# Side-chain swaps in a minibinder against the Hydrogenibacillus DUF1499 domain-containing protein

Target sequence: MTERAVPGPGYWLSRLVLGREESRDDAPYPALRTRYYREPKRRTFEAAKVLVEAGVFGLRPVHVDGERGEIVALRRTRWGTIDVTLTVYALQPFESAVDMLTARRGALGDFGAGYRLIAAMFRALDGRLRPAEPLR

Starting minibinder: MSKHEKVFYIAYELAKRFAKYLSDEEYEKLLRYLRKGERRIKNPSKEDLRDLFENFLGKELFKKVEPEFDKYVRKL

Predicted structure:
Amino acid sequence: MTERAVPGPGYWLSRLVLGREESRDDAPYPALRTRYYREPKRRTFEAAKVLVEAGVFGLRPVHVDGERGEIVALRRTRWGTIDVTLTVYALQPFESAVDMLTARRGALGDFGAGYRLIAAMFRALDGRLRPAEPLR
Amino acid sequence: MSKHEKVFYIAYELAKRFAKYLSDEEYEKLLRYLRKGERRIKNPSKEDLRDLFENFLGKELFKKVEPEFDKYVRKL
């Protein structure tokens, strides 16, 4: 599979009508791929919680569930509201993963906001947490 | 079938059994979580499955399904 570092014009054009974005293991762009950390779930979750509660990227927490590893937040902009869900998975005692889902409210797309928000949050987490070893 | 394959076969069977407590969206999230576990956990055990399901369902719901969980993992 050919990997692209950044999305091309077709992707950005699609964001005029597509309002939902998510990270996943097989995402075509590295910025949207699930993050894996050599950290226990509690450490990874606290790092994400601190960022969201500090209001980074305009996020406001709606629901924080440490037991389930879930943070629900929203980002209000003058062009609409984006619902955000961040999930931390416990995989092994010192290994956890993070996925994100964004969804802009309304009939129009997110204009690329989902991609940028996920990429920014993952970059912030990557700076705070130790990466897990790659799959072999 | 290897031990790894047996453990996650049981995990996916449990997911099907527990689907009645989950929305369609939650069920798909559970399957995604189990696939991550399958890819990352090299030598899975009954306790790894317990941790995965308890972490996903939360303690309260897991207590309700724990007898059925125990029944299925006994096969391991």

All structures and binding outcomes here were computed, not measured.

## R32E, R39M, L52F and F56L

With R32E, R39M, L52F and F56L in place, predicted binding was far weaker than for the starting design, which remained the working design. In helix 2, the binder's R32 had formed a salt bridge with target E22, and R39 had rested against target L135. In helix 3, L52 had grazed target A90, and the backbone of F56 had hydrogen-bonded to target R68.

The mutant could not be placed reliably, so its contacts were unknown. A glutamate facing E22 would replace attraction with repulsion, but that suspicion could not be separated from the other swaps.

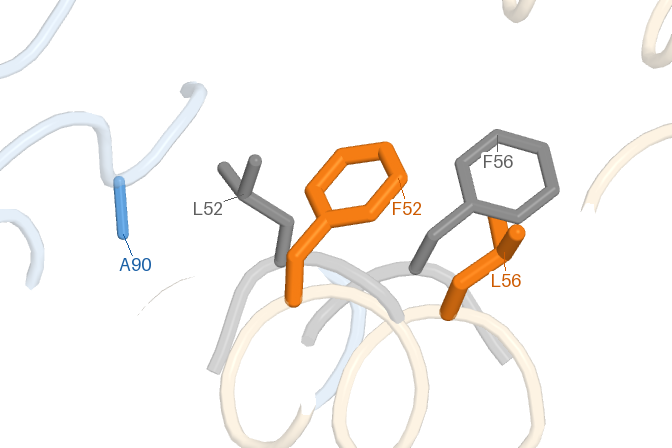
F56L and L52F near target A90, with the mutant laid onto the earlier pose, old side chains in gray, new ones in orange and target residues in blue. Only one of the repeated predictions is pictured each time, with dashes for its possible hydrogen bonds; a bond that most other predictions lack is treated as absent in the text.

## R40I

With R40I, the binder's modelled association with the target deteriorated, and the swap was not kept. In helix 2, R40 had lain against target Y36, L91, E95 and L135. It had also made a salt bridge with E95, a hydrogen bond to the backbone of E133 and a backbone hydrogen bond with Q92.

Isoleucine still touched target Y36, L91 and E95, and met P134 instead of L135, but made none of those polar links. Nearby contacts shifted, and binder L57 lost its backbone bond to target R68. The site seemed to need arginine's charged tip as well as its hydrocarbon stem.

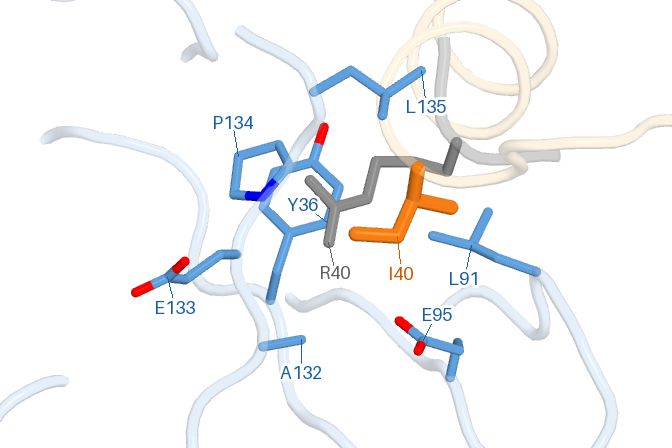
R40I among target Y36, L91, E95, E133, P134 and L135.

## E26K, K36A, L57R and K59R

Carrying E26K, K36A, L57R and K59R, the mutant was predicted to be a far weaker binder than the working design and was dropped. The binder's K36, in helix 2, had formed salt bridges with target D25 and D99, hydrogen-bonded to T34 and leaned on Y89. Binder E26 had skimmed target R68, while L57 and K59 had made backbone hydrogen bonds with R68 and E67, respectively.

No dependable complex emerged. Alanine could not span the distance lysine had, and new positive charges near target R68 may have been repelled, but no swap was isolated.

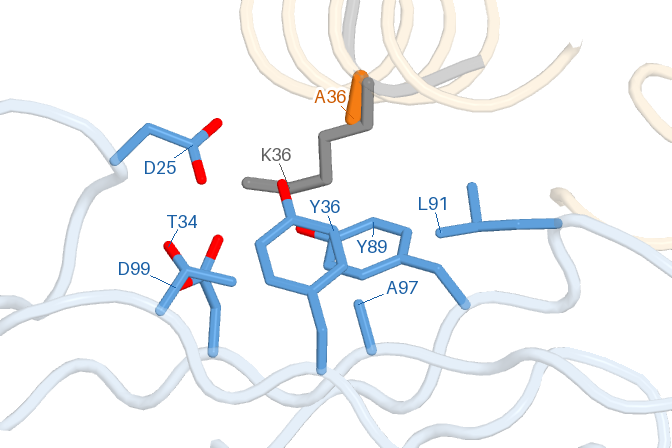
K36A laid onto the earlier pose, near target D25, T34, Y89 and D99.

## G58A

G58A brought no appreciable change in predicted binding, so the working design stood. The binder's G58, in the loop between helices 3 and 4, had only brushed target E67 and R68. Alanine sat more firmly against both, while binder K59 stopped nestling against E67. The added methyl group apparently traded one small contact for another.

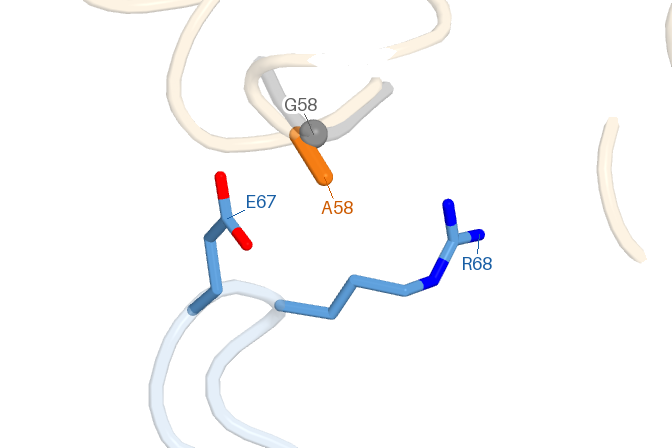
G58A beside target E67 and R68.

## R39K

Against the target, the R39K form was computed to perform on a par with the working design, and it was not adopted. Both arginine and lysine at this helix 2 position lay against target L135. Each has a long aliphatic stem, which probably explains why either could serve beside a leucine.

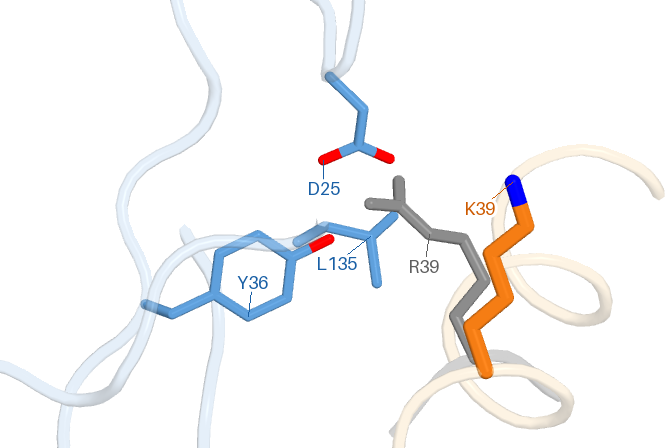
R39K with target D25, Y36 and L135.

## R40Y, L52W, N55Y and F56S

The mutant combining R40Y, L52W, N55Y and F56S was classed as strongly affinity-reducing in the predictions and was discarded. With R40 went the charge that had paired with target E95. In helix 3, L52 and N55 had only lightly touched the target, both near A90, and F56 had bonded through its backbone to target R68.

The model found no trustworthy binding arrangement. Losing R40 had already been costly with isoleucine, and the new rings might have crowded the interface, but the blame could not be apportioned.

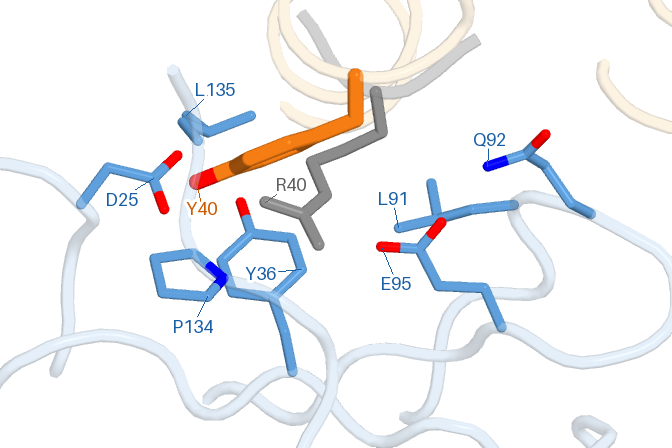
R40Y laid onto the earlier pose, near target Y36, L91, Q92, E95 and L135.

## N55R

With N55R in place, binding was predicted to be far weaker than for the working design, which was retained. The binder's N55, in helix 3, had sat at the fringe of target K41, E67, R68 and A90. The mutant had no credible placement on the target.

Such light contacts did little to explain so large a loss. Arginine may have been too long for the space, or repelled by target K41 and R68.

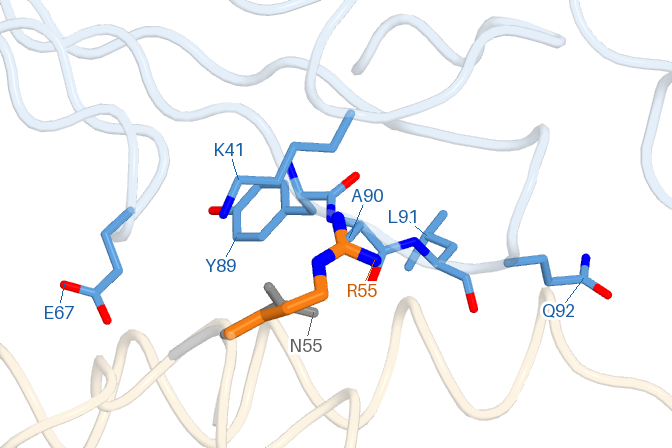
N55R laid onto the earlier pose, near target K41, E67 and A90.

## L57F

With L57F, the predicted association with the target improved, and this mutant became the working design. At this position in helix 3, leucine and phenylalanine made the same backbone hydrogen bond with target R68, so the contacts did not explain the gain. The larger ring might have steadied the binder's own fold, though that was conjecture.

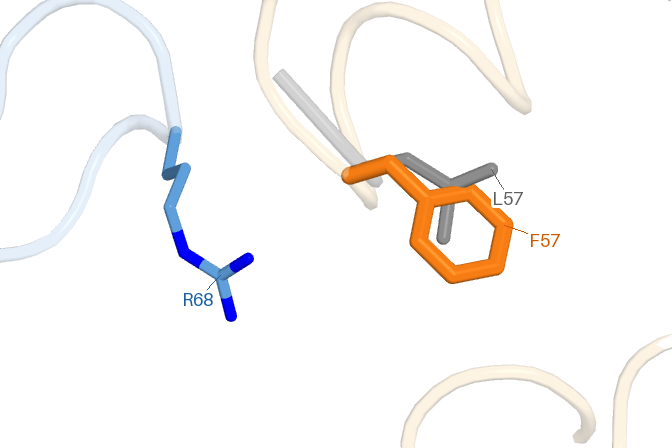
L57F beside target R68.

## R39K on the L57F background

Carrying R39K, the binder was expected to bind about as well as the working design, and the swap was not taken up. On this background, R39 had formed a salt bridge with target D25 besides touching L135. Lysine kept the L135 contact but not the bridge, suggesting that this charge pair contributed little.

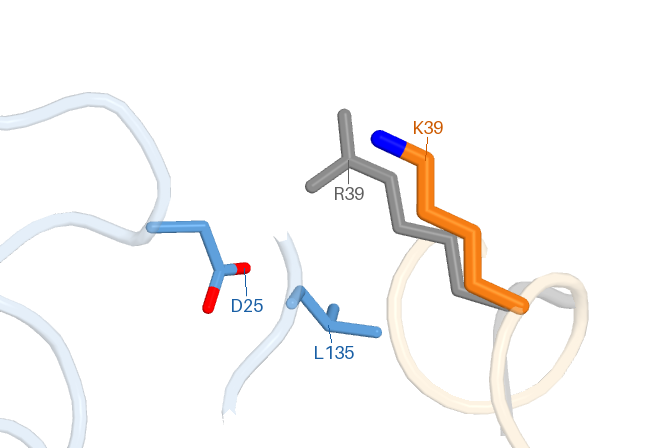
R39K with target D25 and L135.

## D51F

D51F was a predicted improvement on the working design and was carried forward alongside L57F. The binder's D51, in helix 3, had made no lasting contact with the target. Phenylalanine settled against target A90, L91, Q92 and P93, while binder L52 gained contact with L91 and N55 with A90.

In exchange, binder R40 lost its backbone bond with target Q92, I41 its contact with L91, and N55 a hydrogen bond to target K41. Covering this largely nonpolar patch with an aromatic ring apparently outweighed those losses.

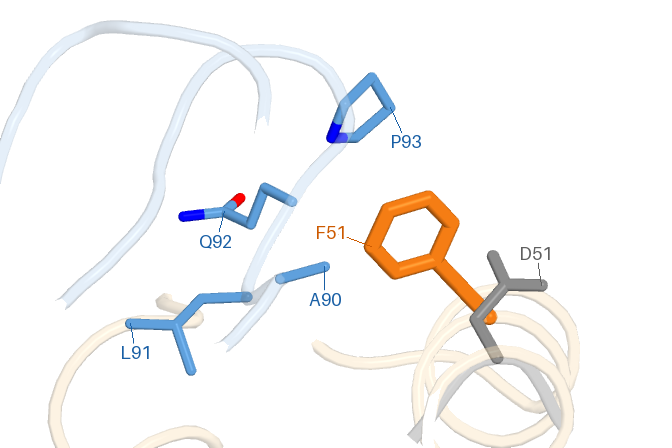
D51F with target A90, L91, Q92 and P93.

## I41T

Against the target, the I41T form performed worse than the working design in the calculations and was set aside. The binder's I41, in the loop after helix 2, had pressed against target Q92. Threonine hardly reached it, and although binder R40 regained its backbone bond with Q92, that did not compensate. A nonpolar side chain seemed better suited to lying along the glutamine.

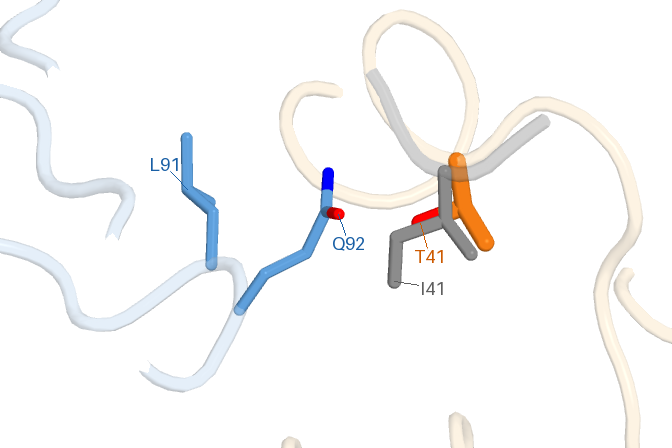
I41T near target L91 and Q92.

## D24E

The D24E mutant was classed as neutral for predicted affinity and was not kept. Neither aspartate nor glutamate at this helix 2 position made steady contact with the target. Lengthening an acidic side chain away from the interface presumably gave the target nothing new to meet.

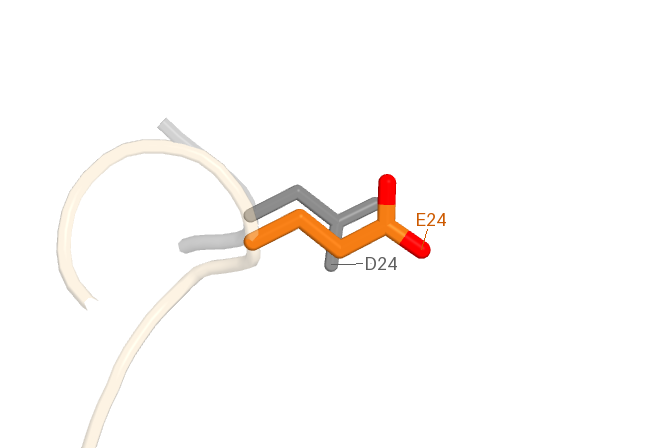
D24E, with no target residue close enough to be drawn.

## K59Y

With K59Y in place, computed binding was about the same as for the working design, which stayed unchanged. The binder's K59, in helix 4, had made a backbone hydrogen bond with target E67, whereas tyrosine only glanced off that residue. Neither the bond nor lysine's charge appeared to matter much.

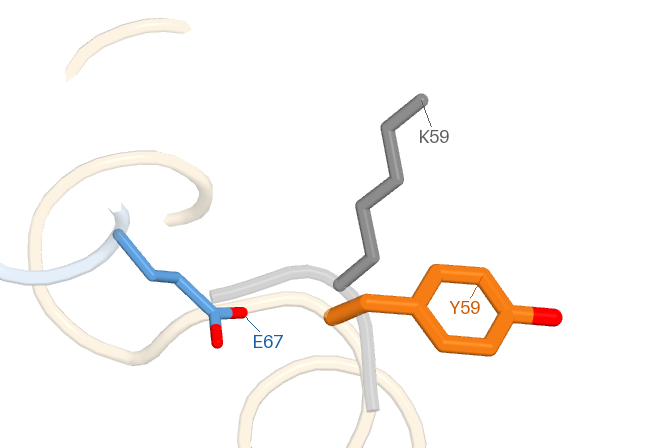
K59Y beside target E67.

## Y33L, K36Y, R39K and I41V

With Y33L, K36Y, R39K and I41V, the modelled association improved, and all four swaps entered the working design. At binder position 36, lysine had formed salt bridges with target D25 and D99 and touched Y89. Tyrosine instead spread across target D25, T34, Y36, Y89, L91 and D99, hydrogen-bonding to T34 and D99. Its ring and hydroxyl plausibly suited this mixed nonpolar and polar surface.

Binder Y33 had covered target Y89, A90 and L91 and bonded to the A90 backbone; the smaller L33 kept only Y89. Binder K39 preserved arginine's salt bridge with target D25, and V41 preserved isoleucine's contact with Q92. Elsewhere, binder E26 gained a salt bridge with target R68, and K29 gained a hydrogen bond and close contact with T87.

R39K had been neutral alone, and the other swaps were not tested singly, so the credit belonged to the combination.

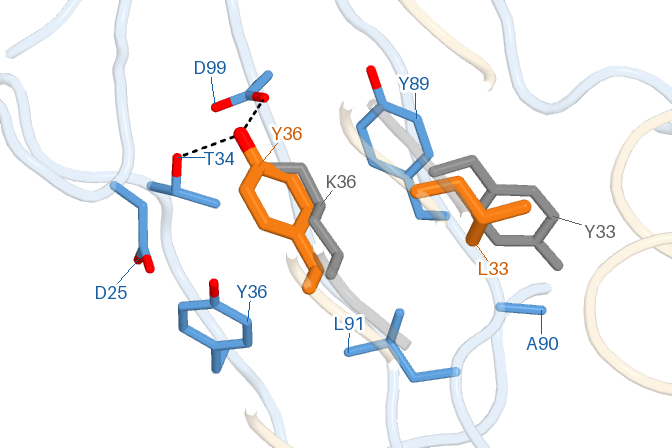
K36Y and Y33L with target D25, T34, Y36, Y89, A90, L91 and D99.

## R32L, V41E, N55E and K59R

Carrying R32L, V41E, N55E and K59R, the mutant was predicted to bind far more weakly than the working design and went no further. The binder's R32 had by then formed salt bridges with target E22 and D99 and a hydrogen bond to the S23 backbone. Binder V41 had touched target Q92, N55 had touched A90 and made a backbone bond with target K41, and K59 had made one with E67.

The mutant's position on the target was too uncertain to interpret. Leucine could not reproduce arginine's polar bonds, and glutamate at 41 put a charge where threonine had already fared poorly, but any of the swaps could have contributed.

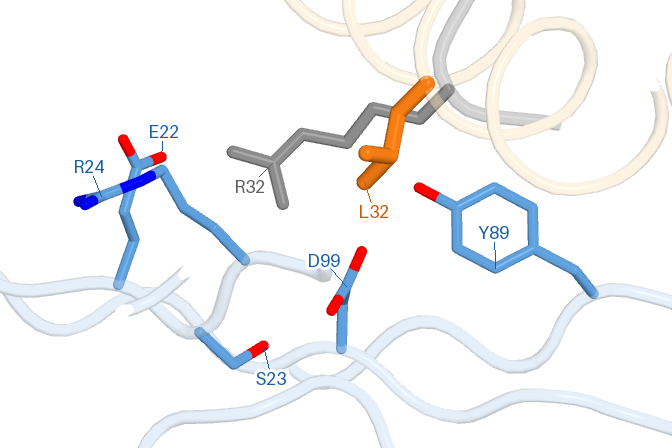
R32L laid onto the earlier pose, near target E22, S23 and D99.

## K29I

K29I was a large predicted regression from the working design and was rejected. From helix 2, the binder's K29 had lain along target T87, hydrogen-bonded to it and formed a salt bridge with E70. No convincing complex was obtained with isoleucine. Being short, branched and uncharged, it could supply neither polar bond, which probably accounted for the loss.

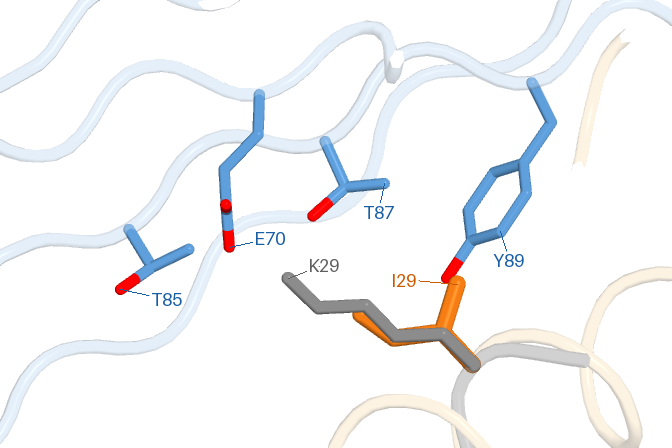
K29I laid onto the earlier pose, near target E70, T85, T87 and Y89.

## R32F

Against the target, the R32F form was predicted to perform far worse than the working design, which was left as it was. The swap removed the helix 2 arginine that had linked target E22, D99 and the S23 backbone, and the mutant could not be positioned with any certainty.

Glutamate and leucine here had also accompanied large losses, but this mutant isolated the position. The acidic site most likely needed a positive hydrogen-bond donor, which none of those replacements provided.

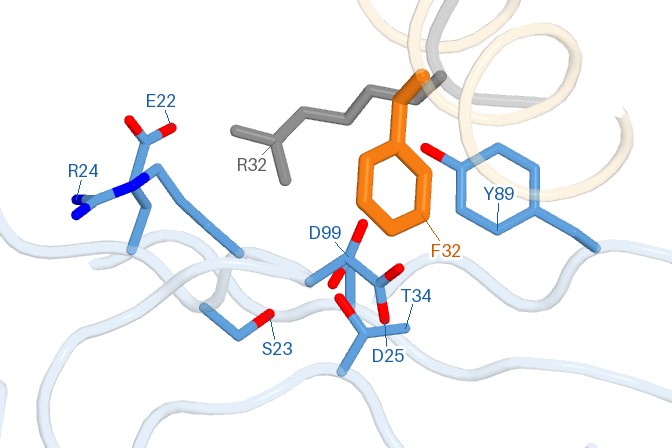
R32F laid onto the earlier pose, near target E22, S23, D25 and D99.

## The resulting design and what the target wants

The best design overall carried Y33L, K36Y, R39K, I41V, D51F and L57F. It was predicted to bind far better than the start, with a confidently modelled interface.

Final minibinder: MSKHEKVFYIAYELAKRFAKYLSDEEYEKLLRLLRYGEKRVKNPSKEDLRFLFENFFGKELFKKVEPEFDKYVRKL

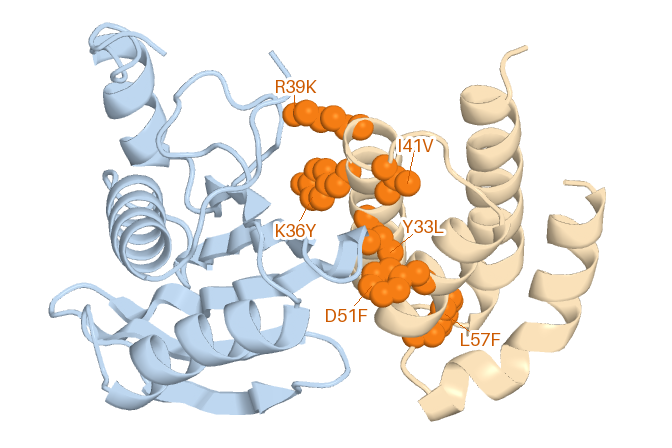
The whole final complex, with the target in pale blue, the binder in pale orange and side chains that differ from the start as orange spheres.

The predictions favored long, positively charged side chains at three positions in binder helix 2: K29 for target E70 and T87, R32 for E22 and D99, and R40 for E95 and the E133 backbone. They also favored covering the target's Y89 to P93 stretch, with phenylalanine at binder position 51 and, as part of a combination, tyrosine at 36 and leucine at 33. Binder position 41 did best with a nonpolar side chain against target Q92, and phenylalanine was preferred to leucine at 57 for reasons that remained unclear.

The modest swaps tried at binder positions 24, 39 and 58, and tyrosine at 59, made little predicted difference. What the predictions argued against was a hydrophobic replacement at 29, 32 or 40, a polar residue such as threonine at 41, and arginine in place of N55.